Target, methylated-DNA--protein-cysteine methyltransferase from bacteria: MTPETSAPPLSPMQKIWHIVALIPEGRVASYGKIADYAGLPGRARYVSRALKQAPDSLALPWHRVINSQGKISFAKDTHPFQLQMSLLRSEGVQVNQGRIALSEYEWRPDMATLVLSMPF

Starting antibody Fv: VH: QVQLVQSGAEVKKPGSSVKVSCKASGGTLTLDGASWVRQAPGQGLEYLGEVLNGNDVTNYNKKFKGRVTITADKSTSTAYMELSSLRSEDTAVYYCARLDLYSLTPEELKAYWGQGTMVTVSS VL: DVVMTQSPLSLPVTLGQPASISCRSSQSLVDPFGDNLLNWFQQRPGQSPRRLIYKASNRASGVPDRFSGSGSGTDFTLKISRVEAEDVGVYYCMQGLKYPLTFGQGTKLEIK

Here is the predicted structure of the unmutated complex.
Amino acid sequence: MTPETSAPPLSPMQKIWHIVALIPEGRVASYGKIADYAGLPGRARYVSRALKQAPDSLALPWHRVINSQGKISFAKDTHPFQLQMSLLRSEGVQVNQGRIALSEYEWRPDMATLVLSMPF
Amino acid sequence: QVQLVQSGAEVKKPGSSVKVSCKASGGTLTLDGASWVRQAPGQGLEYLGEVLNGNDVTNYNKKFKGRVTITADKSTSTAYMELSSLRSEDTAVYYCARLDLYSLTPEELKAYWGQGTMVTVSS
Amino acid sequence: DVVMTQSPLSLPVTLGQPASISCRSSQSLVDPFGDNLLNWFQQRPGQSPRRLIYKASNRASGVPDRFSGSGSGTDFTLKISRVEAEDVGVYYCMQGLKYPLTFGQGTKLEIK
Repeated sequence: MTPETSAPPLSPMQKIWHIVALIPEGRVASYGKIADYAGLPGRARYVSRALKQAPDSLALPWHRVINSQGKISFAKDTHPFQLQMSLLRSEGVQVNQGRIALSEYEWRPDMATLVLSMPF
Repeated sequence: QVQLVQSGAEVKKPGSSVKVSCKASGGTLTLDGASWVRQAPGQGLEYLGEVLNGNDVTNYNKKFKGRVTITADKSTSTAYMELSSLRSEDTAVYYCARLDLYSLTPEELKAYWGQGTMVTVSS
Repeated sequence: DVVMTQSPLSLPVTLGQPASISCRSSQSLVDPFGDNLLNWFQQRPGQSPRRLIYKASNRASGVPDRFSGSGSGTDFTLKISRVEAEDVGVYYCMQGLKYPLTFGQGTKLEIK
């Protein structure tokens, strides 16, 4: 079947950026889940690379991205750890020694809504 | 367009305290935290500590043994650094700064060192 | 604390010639995402410092392209491809990863 579109599809990196931009204030998502939502299962490390390469103008909420164990990926004695923790707390996310309860704060998007917001 | 504007020079006696202010002006940036760095005459830069996100997180260089207190007042877009039990070796220019670009927007982070505040400690 | 060591500490350069400044850290500055949290600052005579380079190799806004940063892990270099009179000043590397944040000793660049 030939694609019927007047616009090119998003690149894998642009899909990641789009998904991360959709994480609501006060919610978090793991690298692996973001990869899944972007149609790139098993590509969690690619998510971190995509965030690194995101244009600053996108103002992505990088602080809402955590690892699959519900933890901030930076070590506790680092500046980026303290910054991420403080940003999450300002959004009402409880952070205890770098740990966030995924059962309470994980973003669980409706897939139909997600598909409608993204050109695949 | 945004500038960090610091309070004026101070002359202090040993054993006293100084409180230096740092206010964001000339834009829409709300300053809810800052890093503080000092530079003794003819010397290099030395980190004192920082406050993040409206006093939620503070981190102090242990070299100062609790003599440093850093705060922010989000409503006035002003950060403060207080250094107590002053000694002659605390004579330096004190800077407020935004030292990390691991933030959300580049426009909020432009031009992010204050002009410096000379603090002279002499008897 | 992470010790930052710069060399040379004094760097006389002829106008139009390249300059190179080395910065070494006592610990790796690589974060979990592969970013090197190493910054370069320039302090012109009588002025506040300004950021030249962040994350080892990215030029800050408004910094001329004759400035470039490189390196990873513990070894970093700032290069100026052709030194201009306005480049006179002291250059500092700073690690932004571990508390306390620490600076190198500074490199004084002068026109000879």

The site on the target includes helical residues such as Lys52, Trp62, His79, Gln82 and Arg89, and loop residues such as Ala54, Phe74 and Asp77. Numbering runs sequentially along each chain rather than following an antibody scheme. Every structure and binding outcome here is computed, and none is measured. Each candidate makes a swap in the template, the best design so far.

## Light-chain K98R

What happens when arginine replaces lysine in CDR-L3?

Prediction: The candidate is a comparable predicted binder, so the template stays. Both side chains form a salt bridge with target Asp77. Arginine also rests against target Thr78, without evident benefit.

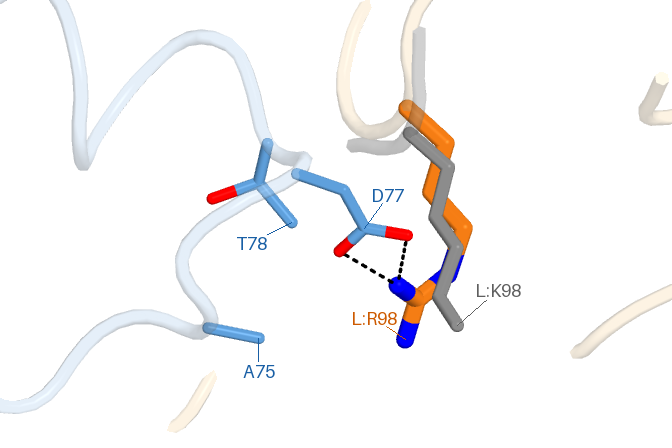
Light-chain K98R, with the old side chain gray, the new one orange, and target Ala75, Asp77 and Thr78 blue. Only one of the repeated predictions is pictured each time, with dashes for its possible hydrogen bonds; the text goes by what most predictions agree on, which may be fewer bonds.

## Heavy-chain G33N

How does asparagine fare in place of glycine in CDR-H1?

Prediction: It gives a better predicted binder, which becomes the template. Glycine has no lasting contact with the target, and asparagine only grazes target Leu83. So faint a contact does not explain the gain.

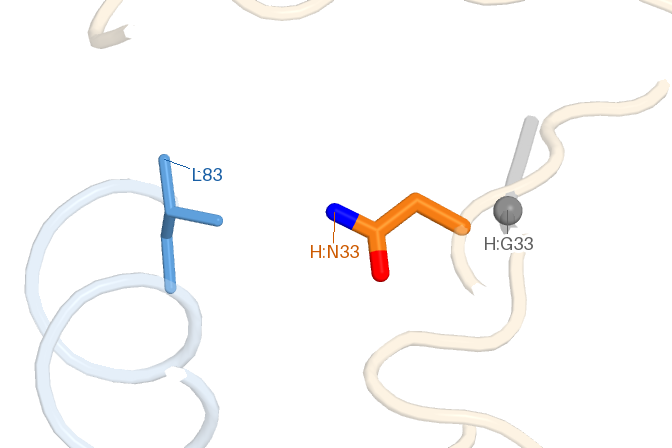
Heavy-chain G33N beside target Leu83.

## Light-chain P32W

What follows from swapping proline for tryptophan in CDR-L1?

Prediction: A better predicted binder results, and the swap is carried forward. Proline lies against target Phe74, while tryptophan also reaches target Tyr31, Ser48 and Ser73. Its broad ring probably covers this partly aromatic patch more fully.

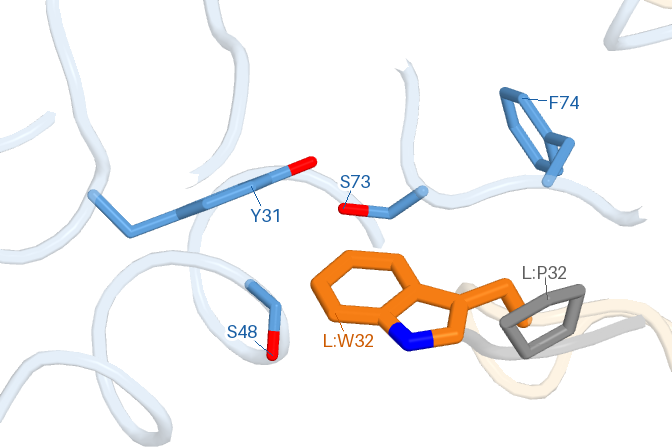
Light-chain P32W among target Tyr31, Ser48, Ser73 and Phe74.

## Heavy-chain D100Q

What if an aspartate in CDR-H3 becomes neutral glutamine?

Prediction: Predicted binding is about the same, and the template keeps aspartate. Either residue brushes target His79, and glutamine also skims target Leu83. The charge here seems to matter little.

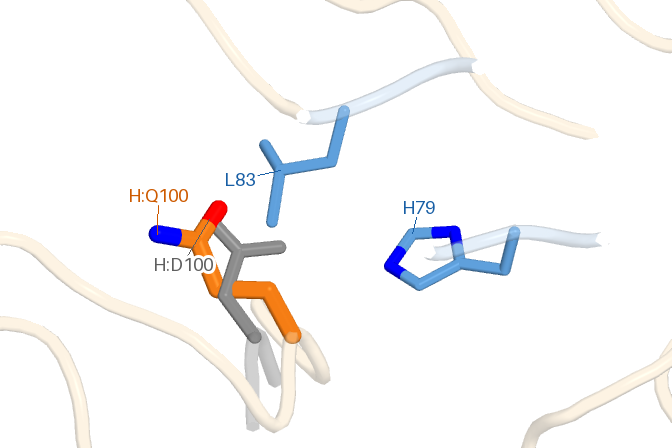
Heavy-chain D100Q near target His79 and Leu83.

## Heavy-chain L52T

How does small, polar threonine compare with leucine in CDR-H2?

Prediction: This candidate is a poorer predicted binder, so leucine stays. A hydrogen bond to target Gln82 replaces packing against it, and heavy-chain Asn53 loses contact with target Ser90. Hydrogen bonds also appear from heavy-chain Asp100 to target His79 and from light-chain Tyr99 to target Gln82. They apparently cannot repay the lost packing, perhaps because polar groups must give up bonds to water to form them.

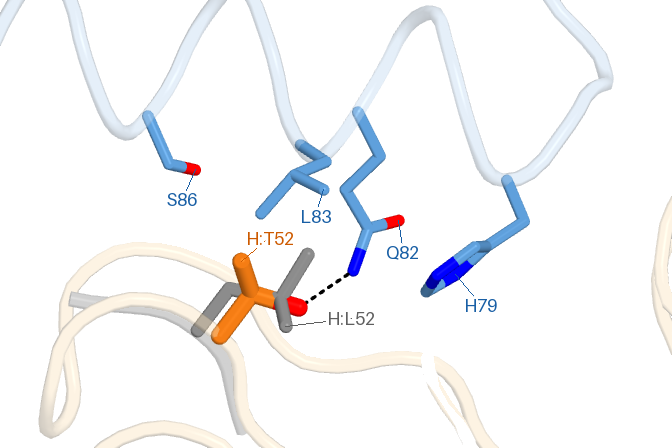
Heavy-chain L52T with target His79, Gln82, Leu83 and Ser86.

## Heavy-chain L104M

What does methionine do in place of leucine in CDR-H3?

Prediction: The two are similar predicted binders, and the template is unchanged. Leucine meets target His63 and Leu87, whereas methionine keeps only the histidine contact. Either hydrophobic side chain appears adequate.

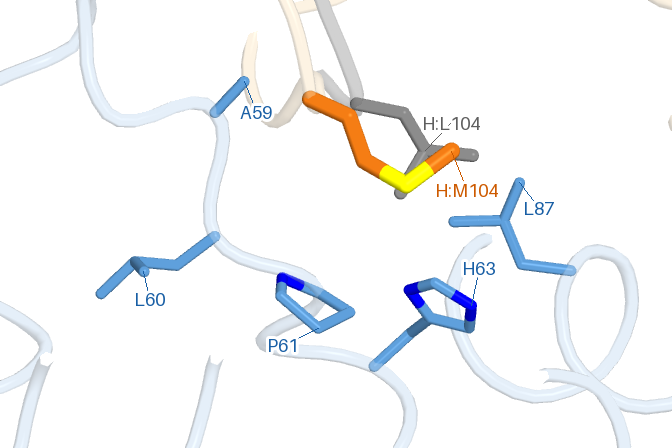
Heavy-chain L104M with target Leu60, His63 and Leu87.

## Light-chain K98L

What happens when leucine replaces lysine in CDR-L3?

Prediction: The result is a far poorer predicted binder, and lysine remains. Lysine sits against target Asp77 and Thr78 and forms a salt bridge with the aspartate, while leucine hardly reaches either. A backbone hydrogen bond between heavy-chain Ser103 and target Trp62 also disappears. Since arginine is tolerated, positive charge is probably what this position needs.

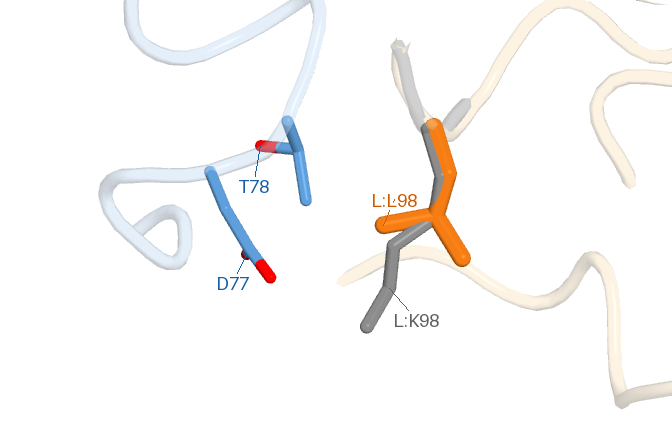
Light-chain K98L beside target Asp77 and Thr78.

## Light-chain Y99N

How does the design respond when tyrosine in CDR-L3 becomes asparagine?

Prediction: It is a roughly equal predicted binder, so the template keeps tyrosine. The ring lies against target Thr78, His79 and Gln82, and tyrosine hydrogen-bonds to the histidine. Asparagine instead hydrogen-bonds to target Gln82, as heavy-chain Asn59 now does, while light-chain Leu97 loses contact with target Pro80. The new bonds may offset the losses.

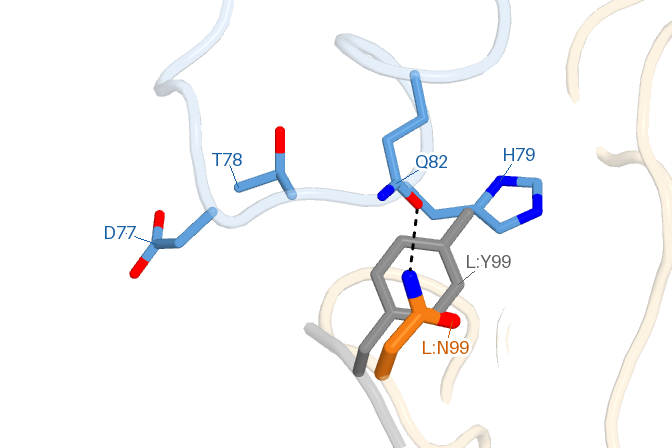
Light-chain Y99N with target Asp77, Thr78, His79 and Gln82.

## Light-chain D35Q

What comes of exchanging aspartate for glutamine in CDR-L1?

Prediction: Little changes in predicted binding, and the swap is not adopted. Both residues rest against target Lys52, but glutamine trades the salt bridge for a hydrogen bond to that lysine's backbone. One polar link seems to substitute for the other.

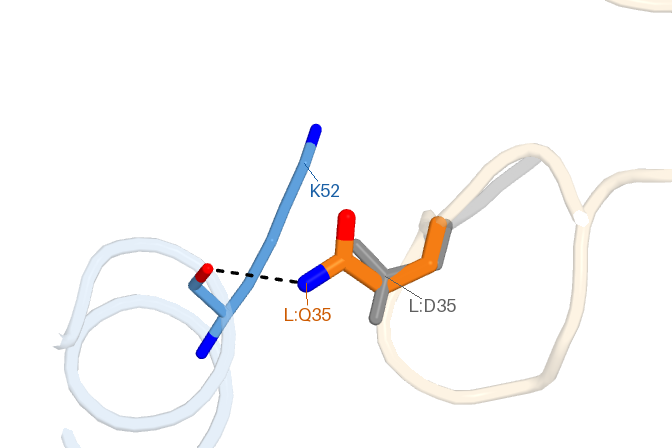
Light-chain D35Q beside target Lys52.

## Light-chain Y99E

What if glutamate takes the place of tyrosine in CDR-L3?

Prediction: That makes a poorer predicted binder, which is set aside. Glutamate only skims target His79 and Gln82, giving up tyrosine's packing and hydrogen bond. As with asparagine, heavy-chain Asn59 bonds to target Gln82 and light-chain Leu97 leaves target Pro80. The difference may be that glutamate brings a charge but no bond of its own.

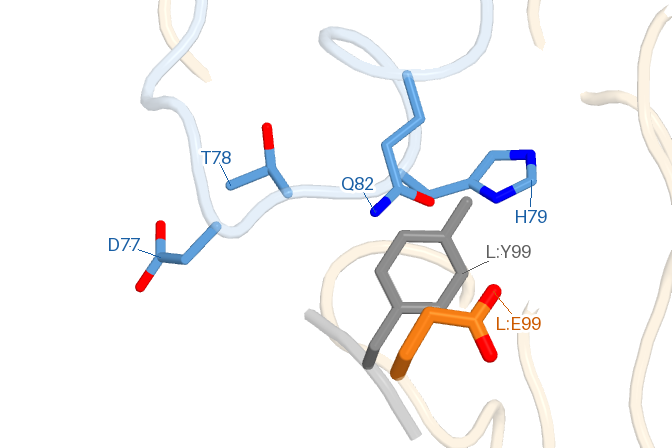
Light-chain Y99E with target Asp77, Thr78, His79 and Gln82.

## Light-chain Y99S

How does serine fare at the same position?

Prediction: It too yields a poorer predicted binder, so tyrosine stays. Serine holds no consistent contact with the target. Heavy-chain Asn59 again bonds to target Gln82, which suggests that this bond alone cannot make up for the missing tyrosine.

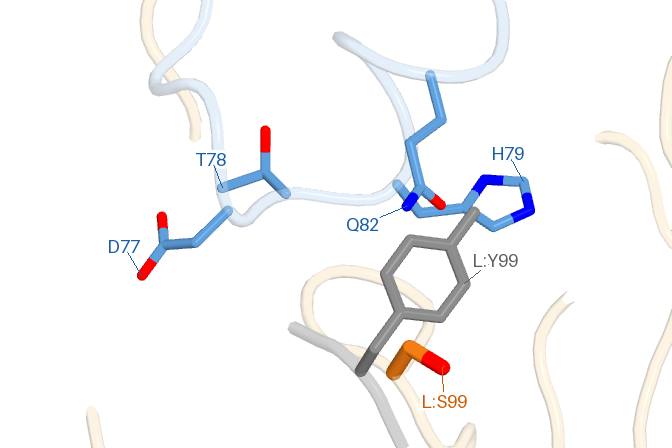
Light-chain Y99S with target Asp77, Thr78, His79 and Gln82.

## Light-chain G96Q

What is the effect of growing a CDR-L3 glycine into glutamine?

Prediction: Candidate and template are comparable predicted binders, and glycine remains. Glycine lightly brushes target His79 and Pro80, whereas glutamine settles against the histidine. Heavy-chain Ser103 loses its backbone hydrogen bond with target Trp62, possibly cancelling any benefit.

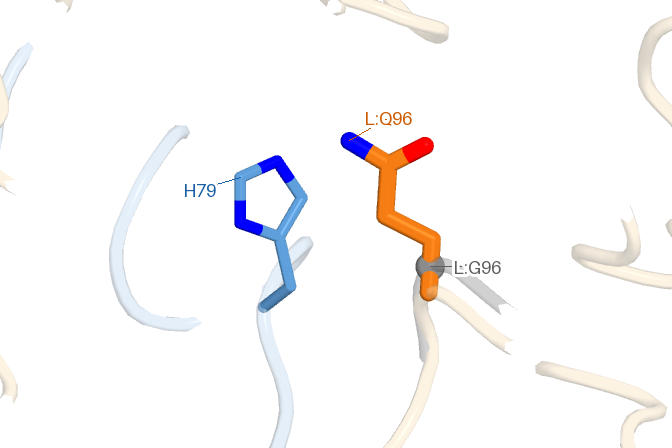
Light-chain G96Q beside target His79.

## Heavy-chain P106Q

What happens when glutamine replaces proline in CDR-H3?

Prediction: The candidate is a better predicted binder and takes over as the template. Proline only grazes target Asp56, Ser57 and Ala59. Glutamine lies along target Gln53, Ala54 and Pro55, hydrogen-bonds to the backbone of target Lys52, and pairs backbone to backbone with target Ala54. Unlike proline, it has hydrogen-bond donors in both backbone and side chain, which plausibly suits this exposed stretch of target backbone.

Neighbouring contacts shift too. Heavy-chain Leu101 and Tyr102 gain contact with target His79 and Leu83, respectively, while heavy-chain Leu104 and Leu109 leave target His63 and Asp56. Heavy-chain Ser103 exchanges its backbone hydrogen bond with target Trp62 for a side-chain one.

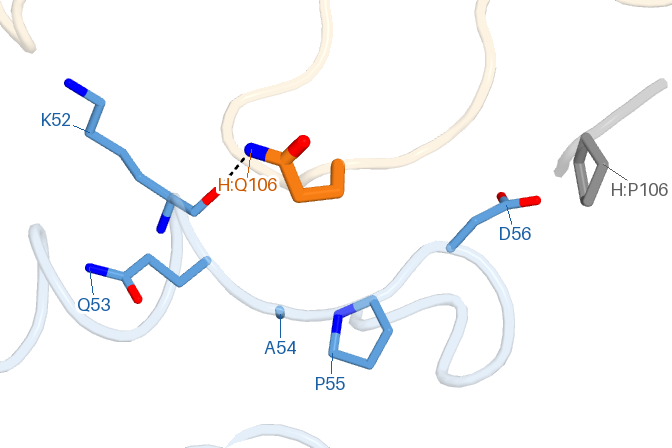
Heavy-chain P106Q along target Lys52 to Asp56, with the old binder overlaid on the new pose.

## Light-chain D35T

How does threonine compare with aspartate in CDR-L1?

Prediction: A poorer predicted binder emerges, so aspartate is retained. In this template aspartate scarcely meets target Lys52, and the same holds for threonine, so the cause may lie elsewhere. Heavy-chain Leu52 and Leu101 lose target His79, and heavy-chain Tyr102 loses target Phe74. Packing gained at target Tyr31, Asp56 and His63 apparently does not compensate.

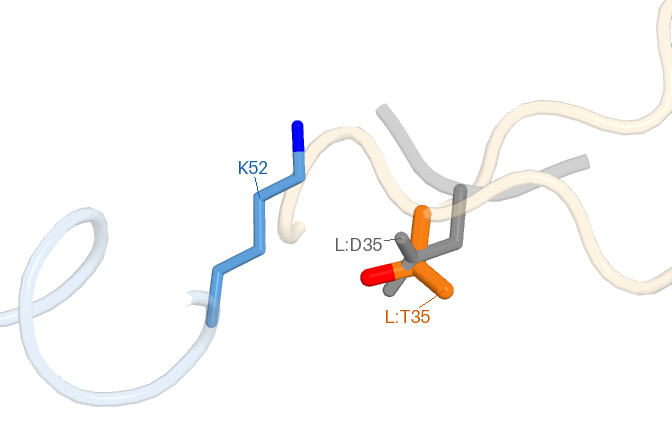
Light-chain D35T beside target Lys52.

## Light-chain W32K

What if the tryptophan in CDR-L1 becomes lysine?

Prediction: Predicted binding holds about level, and the template keeps tryptophan. Both lie against target Ser73 and Phe74, so reach may matter more than aromaticity. Light-chain Asp31 loses contact with target Phe74, and light-chain Tyr99 loses its backbone bond to target Asp77, at no evident cost.

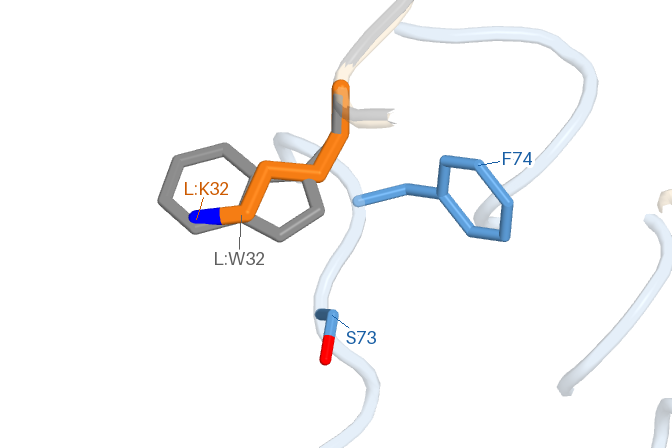
Light-chain W32K with target Ser73 and Phe74.

## Heavy-chain S103A

What follows from trimming a CDR-H3 serine to alanine?

Prediction: The swap makes a poorer predicted binder and is dropped. Lacking a hydroxyl, alanine merely brushes target Trp62, where serine forms a hydrogen bond. The loop also gains packing at target Asp56, Ser57 and His63 while losing some at target Leu51, His79 and Leu83. Serine's bond may help hold the loop in position.

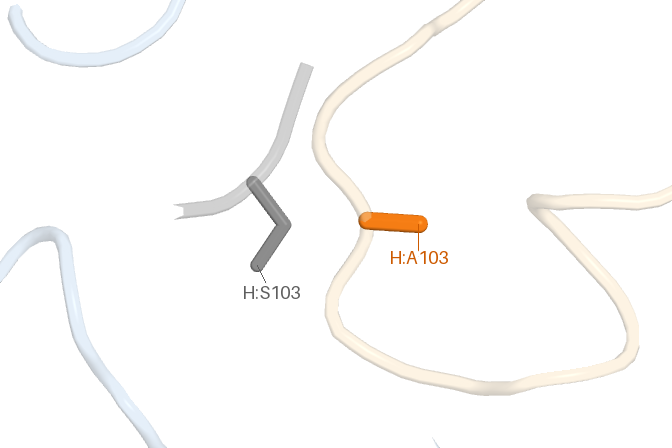
Heavy-chain S103A, with the old binder overlaid on the new pose.

## The resulting design

The best design combines heavy-chain G33N+P106Q with light-chain P32W and is a far better predicted binder than the start.

Final sequence: VH: QVQLVQSGAEVKKPGSSVKVSCKASGGTLTLDNASWVRQAPGQGLEYLGEVLNGNDVTNYNKKFKGRVTITADKSTSTAYMELSSLRSEDTAVYYCARLDLYSLTQEELKAYWGQGTMVTVSS VL: DVVMTQSPLSLPVTLGQPASISCRSSQSLVDWFGDNLLNWFQQRPGQSPRRLIYKASNRASGVPDRFSGSGSGTDFTLKISRVEAEDVGVYYCMQGLKYPLTFGQGTKLEIK

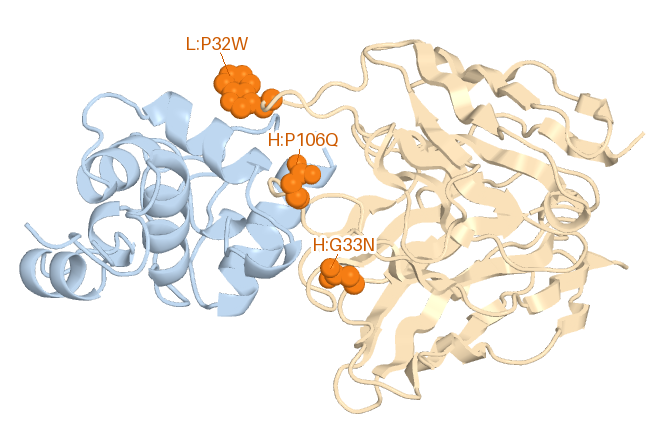
The final complex, with the target pale blue, the binder pale orange and the side chains that differ from the start as orange spheres.

## What this target wants

The predictions favor close packing around target His79 and Gln82, supplied by heavy-chain Leu52 and light-chain Tyr99, although asparagine can stand in for the tyrosine. Near target Phe74, they favor a long side chain, tryptophan or lysine, at light-chain position 32. Light-chain position 98 appears to need a positive charge, even though its salt bridge to target Asp77 is not among the final model's contacts.

In the heavy chain, the predictions favor hydrogen bonds from Ser103 to target Trp62 and from Gln106 to the target backbone at Lys52 and Ala54. Heavy-chain Asn33 helps for unclear reasons. Aromatic packing by heavy-chain Tyr102 and light-chain Phe33, and a salt bridge from heavy-chain Asp56 to target Arg89, also support the modelled interface, though no swap tests them.

The swaps to avoid, by these predictions, are heavy-chain L52T and S103A, and light-chain D35T, Y99E, Y99S and especially K98L.